# Designing a minibinder for the SOUL heme-binding protein

The target is the SOUL heme-binding protein from Methanohalophilus.

Target sequence: MGVPTAEYDVLEKPADDIEIRYYPEMVIARTNASSSKEAFRKIAAYIFGSNEKQLKISMTTPVITCYPQEEGMEMAFVLPEEFTSTKPPAPLSEDVVLQTLSPRRIAVVKFRGSISDAIISHKRSYLEQFLDSHDYIHKGLFFRLSYDPPWVPDFLKRHEIATRIE

Starting binder sequence: ELDLDKLFEKLKKMSKEEIKEEVKKLQKEYKGMAAYLSEDNFYFISFPKEDVDDVDADIEDENGIKIISAGLYKNGKEVSPIVLAKRN

Modelled complex:
């Protein structure tokens, strides 16, 4: 069975590869790390029981990745929907932070295939220029949404570059 | 062909240096191959198509969870993470 995906409403589809979405309130578990190995390790520990209730938490997609201009990366997993109304267990490690994200609008550009810094940079620029030319105001860093496990062939993998908009 | 449960059981008995060597052997054998995540265990393995020049490995116990991880590197940059986590 596939991993559940965070739900959203599509508000607009102004291009074949661009959607404007509304995401309801969500809870995420996020971490900063020097590598994706360390980010995955920290979140895996939390969802498998490194929390105050030693609870095993189901994984959902997408996995959210942001690369701040400083060192390292930020990674987040969206927690099951039940944790918007039921308090999630506190992490035992200071490296994992729970955060409630208010409802928000997200602009995405969708694409498939192999990923590289050049492709990401191109898709980010494309989305940014689209938003600017259509008078959308983006509010934060651009981030990547990943939906497919590693065994999916590269040409089928789904990727999105995203940003929050007003 | 790669049995991840058997791999995990094998790796958990190894030292960090033994894990590094095992991952190097696996990378050569399974270049370009990836494995999976499961709800029962957190198994994330990806073997790059390119040769790697360094592997870093760790094995840890955290709150009843055994965690085995490796980073595969090329020219100082991580090209693949490997993370296997399972309740003891």
């Amino acid at each position: 069975m596939g991993v559940p995906t965070a739900e959203y409403d599509v508000l607009e589809k102004p291009a074949d590869d661009i959607e404007i979405r509304y995401y309801p309130e969500m809870v995420i578990a996020r971490t900063n790390a020097s590598s994706s190995k360390e980010a995955f390790r920290k979140i895996a520990a939390y969802i498998f029981g490194s929390n105050e209730k030693q609870l095993k938490i189901s994984m959902t997609t997408p996995v959210i990745t942001c690369y701040p201009q400083e060192e390292g990366m930020e990674m987040a997993f969206v927690l099951p929907e039940e944790f918007t109304s039921t308090k999630p267990p506190a992490p035992l490690s200071e490296d994992v932070v729970l955060q409630t994200l208010s409802p928000r609008r997200i602009a995405v550009v969708k694409f498939r295939g192999s990923i590289s810094d050049a492709i990401i940079s191109h898709k980010r620029s494309y989305l940014e220029q689209f938003l600017d030319s259509h008078d959308y105001i983006h509010k934060g860093l651009f981030f990547r949404l990943s939906y497919d496990p590693p065994w999916v062939p590269d040409f089928l993998k789904r990727h999105e570059i995203a940003t929050r908009i007003e | 062909e790669l049995d991840l449960d058997k791999l995990f059981e094998k790796l958990k008995k190894m030292s960090k240096e033994e894990i590094k060597e095992e991952v190097k052997k696996l990378q050569k054998e399974y270049k370009g191959m990836a494995a999976y995540l499961s709800e029962d265990n957190f198994y994330f393995i990806s073997f790059p198509k390119e040769d790697v020049d360094d592997v870093d490995a760790d094995i840890e116990d955290e709150n009843g969870i055994k965690i085995i991880s490796a980073g595969l590197y090329k020219n100082g940059k991580e090209v693949s993470p490997i993370v296997l986590a399972k309740r003891n």

All structures and binding effects described here are computed, and none has been measured.

## Strands 4 and 5 against the target helix

Step 1 makes the edit V83→W in the starting binder, which is the first baseline. V83 sits on binder strand 5, against the target's helical residues F40 and R41. The mutant is predicted to bind less avidly than the baseline and is dropped. It cannot be placed reliably on the target, perhaps because tryptophan is too large for the valine's space.

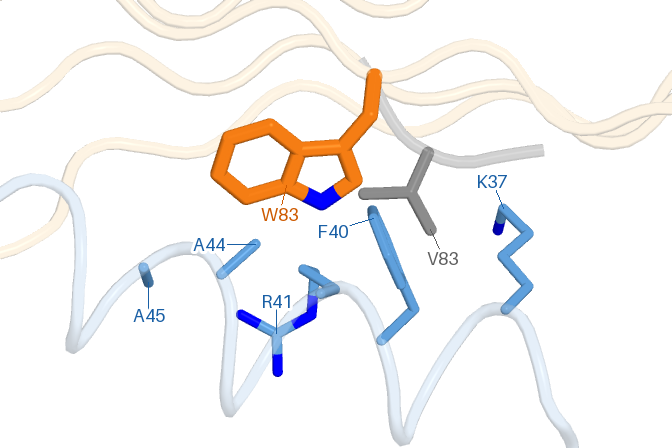
V83→W near target F40 and R41, with the old side chain gray, the new one orange and target residues blue. Dashes in these pictures mark polar contacts in a single prediction; the description keeps to bonds found in a majority of the models.

Step 2 is I67→F on strand 4, where the isoleucine rests against target R41. This variant is modelled to bind far more tightly and becomes the baseline. F67 keeps the contact and also reaches target A45, while binder A85 now meets target F48. The broader ring probably covers the alanine and the arginine's hydrocarbon stem more fully.

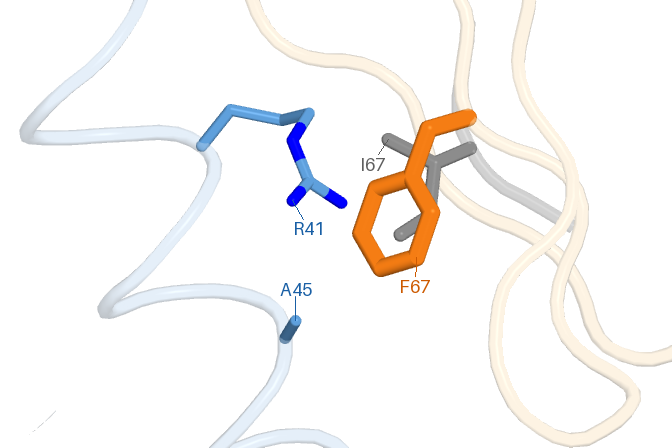
I67→F beside target R41 and A45.

## Strand 1, its adjoining loop and the central sheet

Step 3 is Y36→L/D40→Q/E60→Q. Y36 on strand 1 contacts target M59, D40 in the loop grazes target F48 and K56, and E60 on strand 3 forms a salt bridge with target R41. The combination lowers predicted affinity and is discarded. L36 touches target M59 and W151, Q40 stays peripheral, and Q60 lies against the arginine and hydrogen-bonds to it. Losing the charge pair is a plausible cost, though no edit is tested alone.

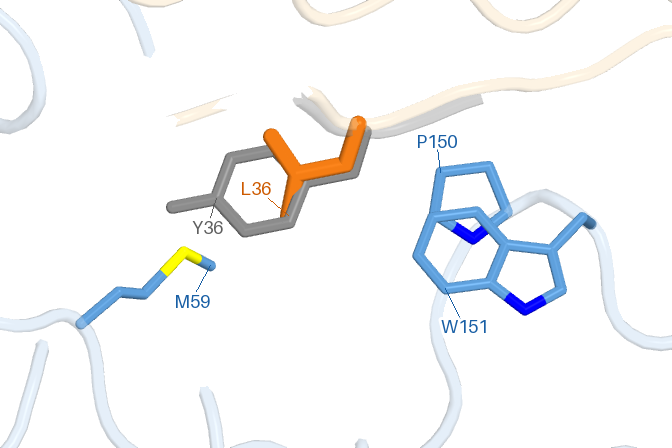
Y36→L with target M59, P150 and W151.

Step 4 is E39→D/D40→N/F67→L. Loop residue E39 has a backbone hydrogen bond with target K56, D40 skims target F48 and K56, and F67 covers target R41 and A45. The mutant is expected to bind less avidly, so the baseline stands. The loop contacts persist, but L67 reaches only target A45, and binder A85 leaves target F48. Binder I65 and P81 gain contacts with target A45 and S36, respectively. The result fits a preference for a ring at 67, although the loop edits may contribute.

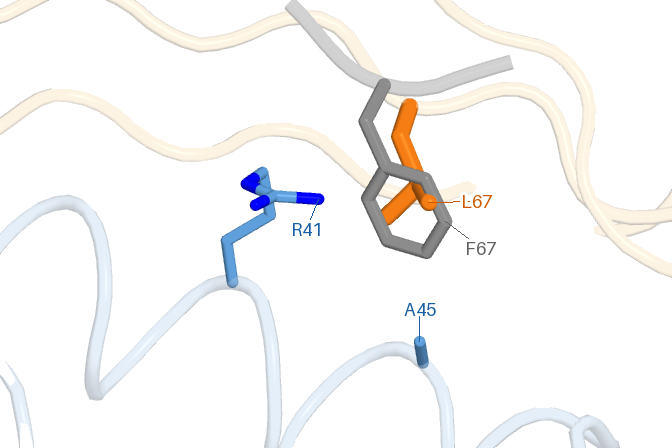
F67→L beside target R41 and A45.

Step 5 is S38→E/N41→Y/S69→R. In the binder loop, S38 brushes target K56 and N41 brushes target F48, while S69 on strand 4 lies against target K37. This variant is predicted to bind far less tightly than the baseline and is dropped. No dependable bound structure emerges. An arginine beside the positive target residues K37 and R41 could crowd and repel them, but its effect cannot be separated from the other edits.

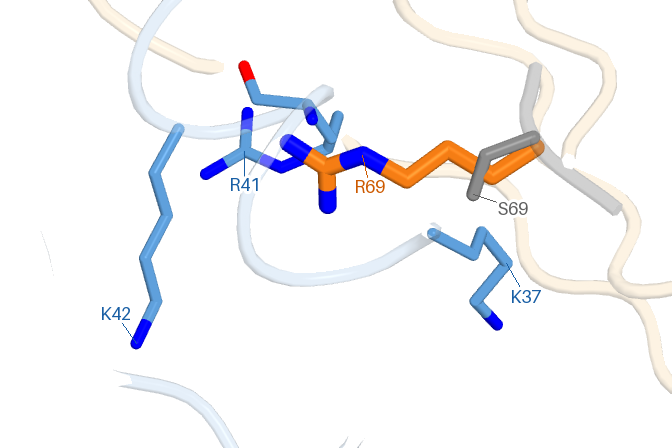
S69→R laid onto the baseline's pose, near target K37, R41 and K42.

Step 6 is D58→A/E62→D/Y73→L. On strand 3, D58 forms a salt bridge with target K37, and E62 forms one with target R41 while hydrogen-bonding to target S50. Y73 on strand 4 only skims target S35. Computed affinity falls far below the baseline, and the edits are discarded. The binder's placement is too uncertain to assign contacts. Removing one acid and shortening another may weaken the pairing with the target's basic helix.

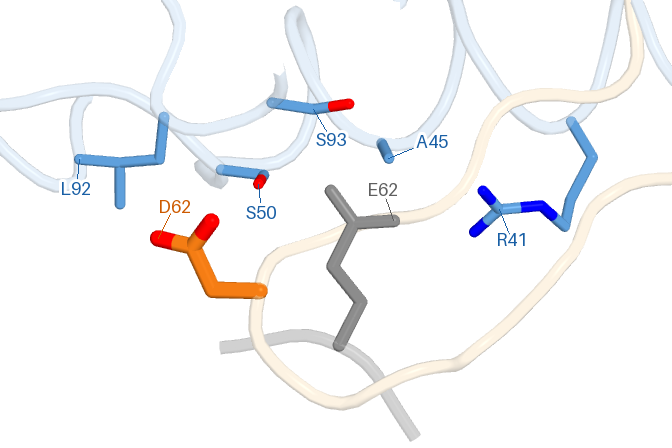
E62→D laid onto the baseline's pose, near target R41, S50 and L92.

## The edge near target M59 and W151

Step 7 is Q27→N/A35→K/Y36→F. Q27 in binder helix 2 has no consistent target contact. On strand 1, A35 grazes target W151 and Y36 rests on target M59. The mutant is predicted to bind more avidly, and all three edits enter the baseline. Contacts at these positions stay essentially the same, so they do not explain the gain. Phenylalanine may suit the nonpolar methionine better than tyrosine does, but this step cannot assign credit.

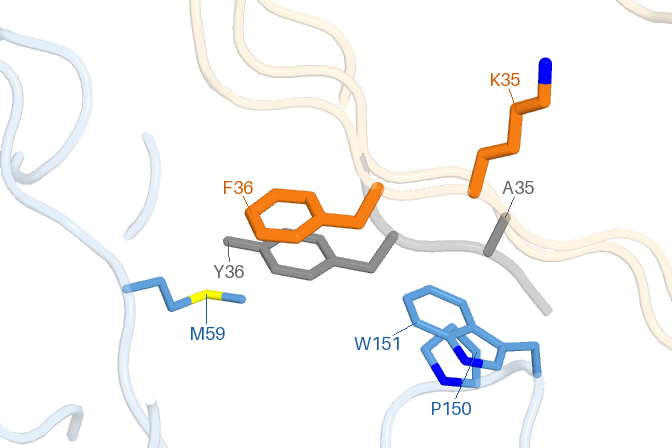
Y36→F and A35→K with target M59, P150 and W151.

Step 8 is K35→Y/F36→E/N41→M. K35 lightly touches target W151, F36 lies on target M59, and N41 skims target F48 and K56. This variant is modelled to bind far less tightly than the baseline and is not kept. Y35 meets target V3 and M59, whereas E36 leaves the methionine and only grazes target W151. M41 remains marginal.

Elsewhere, binder P81 gains target F40 and binder R87 gains target F48. Binder F44 loses target P150, binder E60 no longer lies against target R41, and binder D40 loses a backbone hydrogen bond to target K56. Replacing a ring with a charge beside a nonpolar patch is a likely, though unisolated, cause.

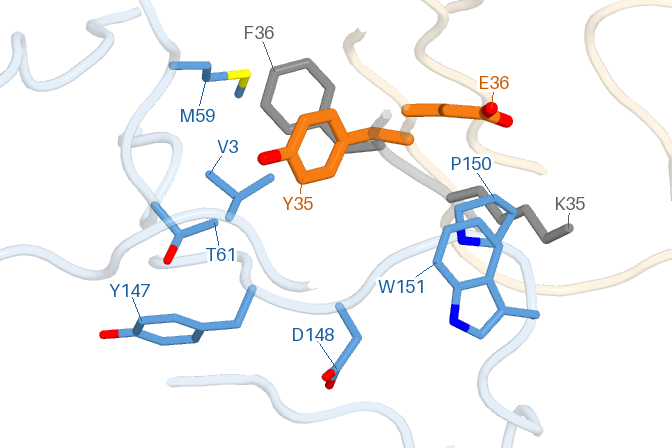
K35→Y and F36→E near target V3, M59 and W151, with the old binder laid onto the new pose.

Step 9 is N41→F alone, at the loop position that skims target F48 and K56. Predicted affinity stays about at baseline, and asparagine is retained. The ring makes only glancing contact with target F48, and a backbone hydrogen bond to target K56 passes from binder D40 to S38. Position 41 seems too peripheral for a ring to add much.

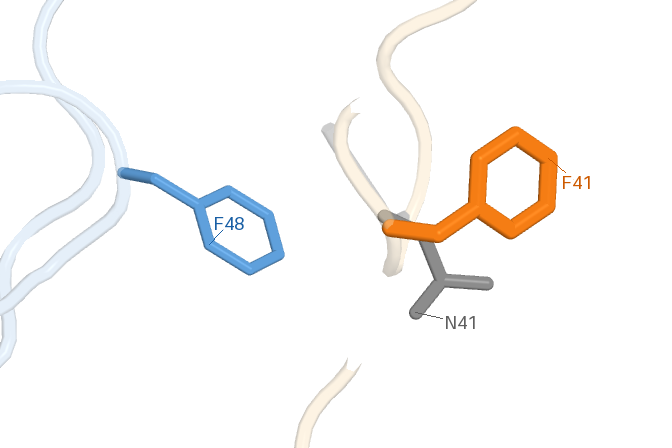
N41→F beside target F48.

## The surface facing target K37

Step 10 is G71→S on strand 4, where the glycine just reaches target K37. The mutant is expected to bind far less avidly than the baseline, so glycine stays. S71 makes fuller contact with the lysine, which shows that added contact need not help. Glycine may leave room that the lysine needs, though the contacts alone do not explain so large a loss.

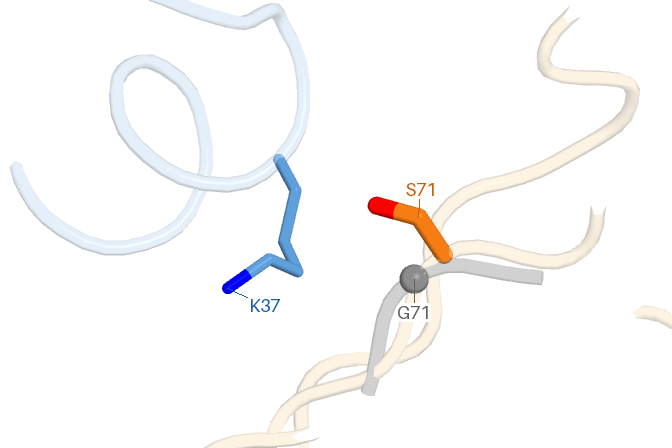
G71→S beside target K37.

Step 11 is S69→A, removing the hydroxyl from the serine that lies against target K37. This variant is predicted to bind far less tightly than the baseline and is dropped. A69 still touches the lysine, but the binder shifts. Hydrogen bonds from binder D40 to target K56 and from binder E62 to target S50 disappear, and binder I65 leaves target G49. The hydroxyl may help hold the sheet in position in these charged surroundings.

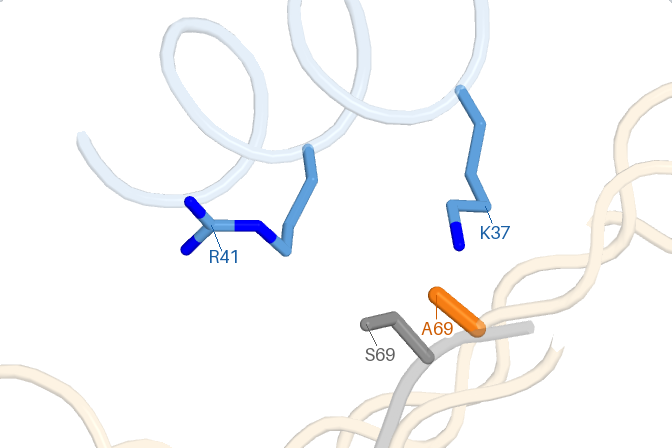
S69→A with target K37 and R41.

Step 12 is S69→Y, putting an aromatic ring with a hydroxyl at the same site against target K37. The edit sharply lowers computed affinity, and the baseline stands. Y69 contacts target K37 and R41, and binder E78 also gains contact with the lysine, so lost contacts do not explain the outcome. Taken with the alanine and arginine variants, it suggests that position 69 needs to be both small and polar.

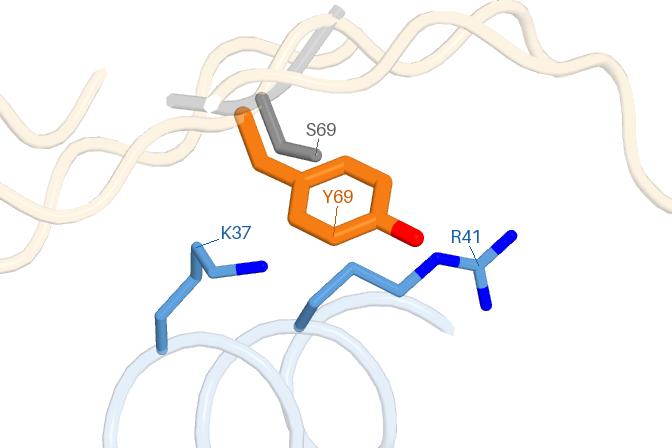
S69→Y with target K37 and R41.

Step 13 is P81→F on strand 5, where the proline touches target K37. The mutant is predicted to bind more avidly and becomes the baseline. F81 spans target S36, K37 and F40. There appears to be room here for a ring, which probably extends the nonpolar cover over the target's phenylalanine.

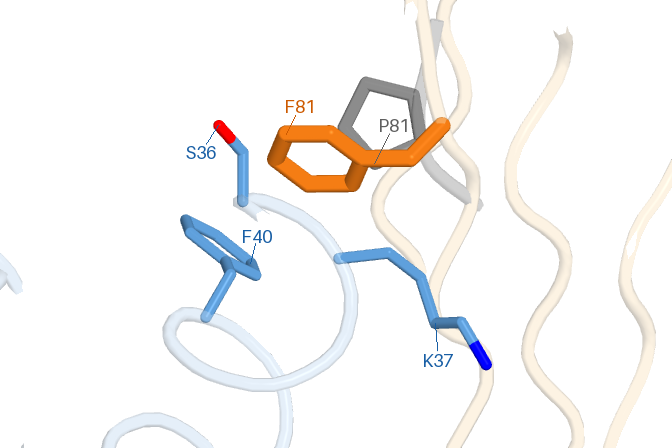
P81→F with target S36, K37 and F40.

## The nonpolar patch around target F48 and M59

Step 14 is D40→E/F42→Y/I65→V. D40 has a backbone hydrogen bond with target K56. F42 on strand 2 nestles among target F40, A44, I47 and F48, and I65 on strand 4 meets target F48 and G49. This variant is modelled to bind far less tightly than the baseline and is discarded. It yields no trustworthy bound arrangement. A hydroxyl in the nonpolar pocket could be costly, as could the shorter side chain at 65, but neither is isolated.

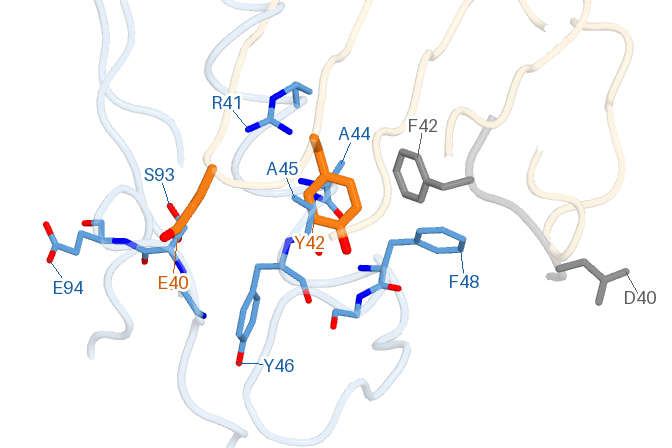
F42→Y and D40→E laid onto the baseline's pose, with target A44, F48 and G49.

Step 15 is F36→Y, restoring the starting residue where the phenylalanine rests on target M59. The edit lowers predicted affinity far below the baseline and is not kept. The binder can no longer be positioned with confidence. Only a hydroxyl is added, which suggests that polarity is unwelcome here and supports a role for F36 in step 7. Earlier baselines accommodate tyrosine, however, so the size of the penalty probably depends on the other edits present.

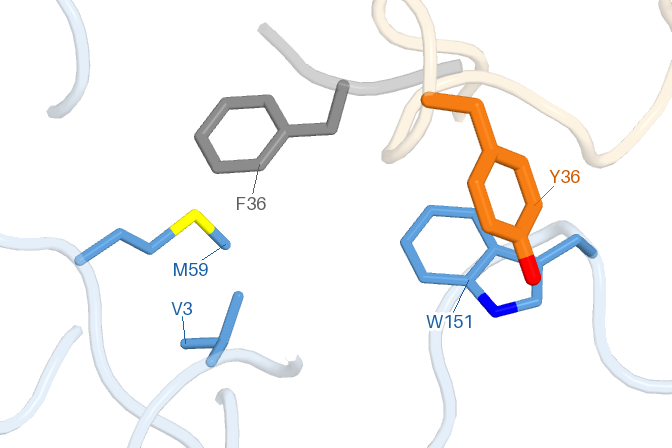
F36→Y laid onto the baseline's pose, near target V3, M59 and W151.

## The whole interface

The best design is the baseline from step 13, carrying Q27→N/A35→K/Y36→F/I67→F/P81→F. It is predicted to bind far more tightly than the starting binder, and its interface is modelled with confidence.

Final binder sequence: ELDLDKLFEKLKKMSKEEIKEEVKKLNKEYKGMAKFLSEDNFYFISFPKEDVDDVDADIEDENGIKFISAGLYKNGKEVSFIVLAKRN

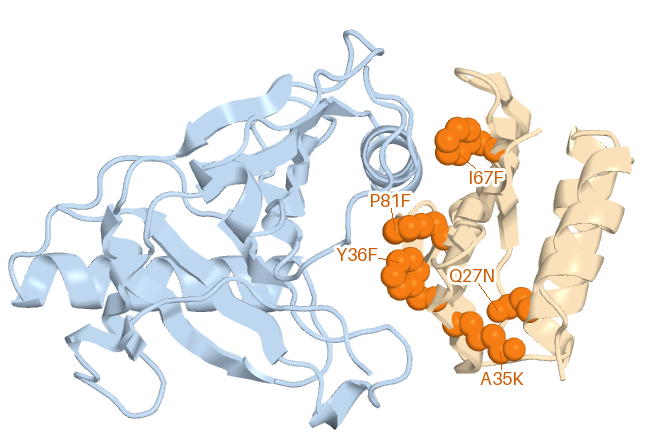
The final complex, with the target pale blue, the binder pale orange and side chains that differ from the start as orange spheres.

The predictions favor a sheet that lays nonpolar side chains over the target helix and its surroundings. Binder F42 sits among target F40, A44, I47 and F48, supported by binder F44, I65, V83 and A85. Phenylalanine is favored at binder position 67 over target R41 and A45, at 81 over target S36, K37 and F40, and at 36 against target M59. Binder A34 and S46 contact the target loop at P150, though neither is varied.

Polar contacts border this core. Binder D56 and D58 pair with target K37, and binder E60 and E62 with target R41. The predictions favor keeping these acids, although the evidence comes only from contacts and combined edits. Hydrogen bonds link binder E78 to target S36 and K37, binder E62 and N63 to target S50, and binder E39 and D40 to target K56.

Size matters position by position, with serine favored at binder 69, glycine at 71 and valine over tryptophan at 83. The predictions argue against added bulk at those sites, against removing the hydroxyl at 69, and against polar groups at 36 or, less certainly, at 42.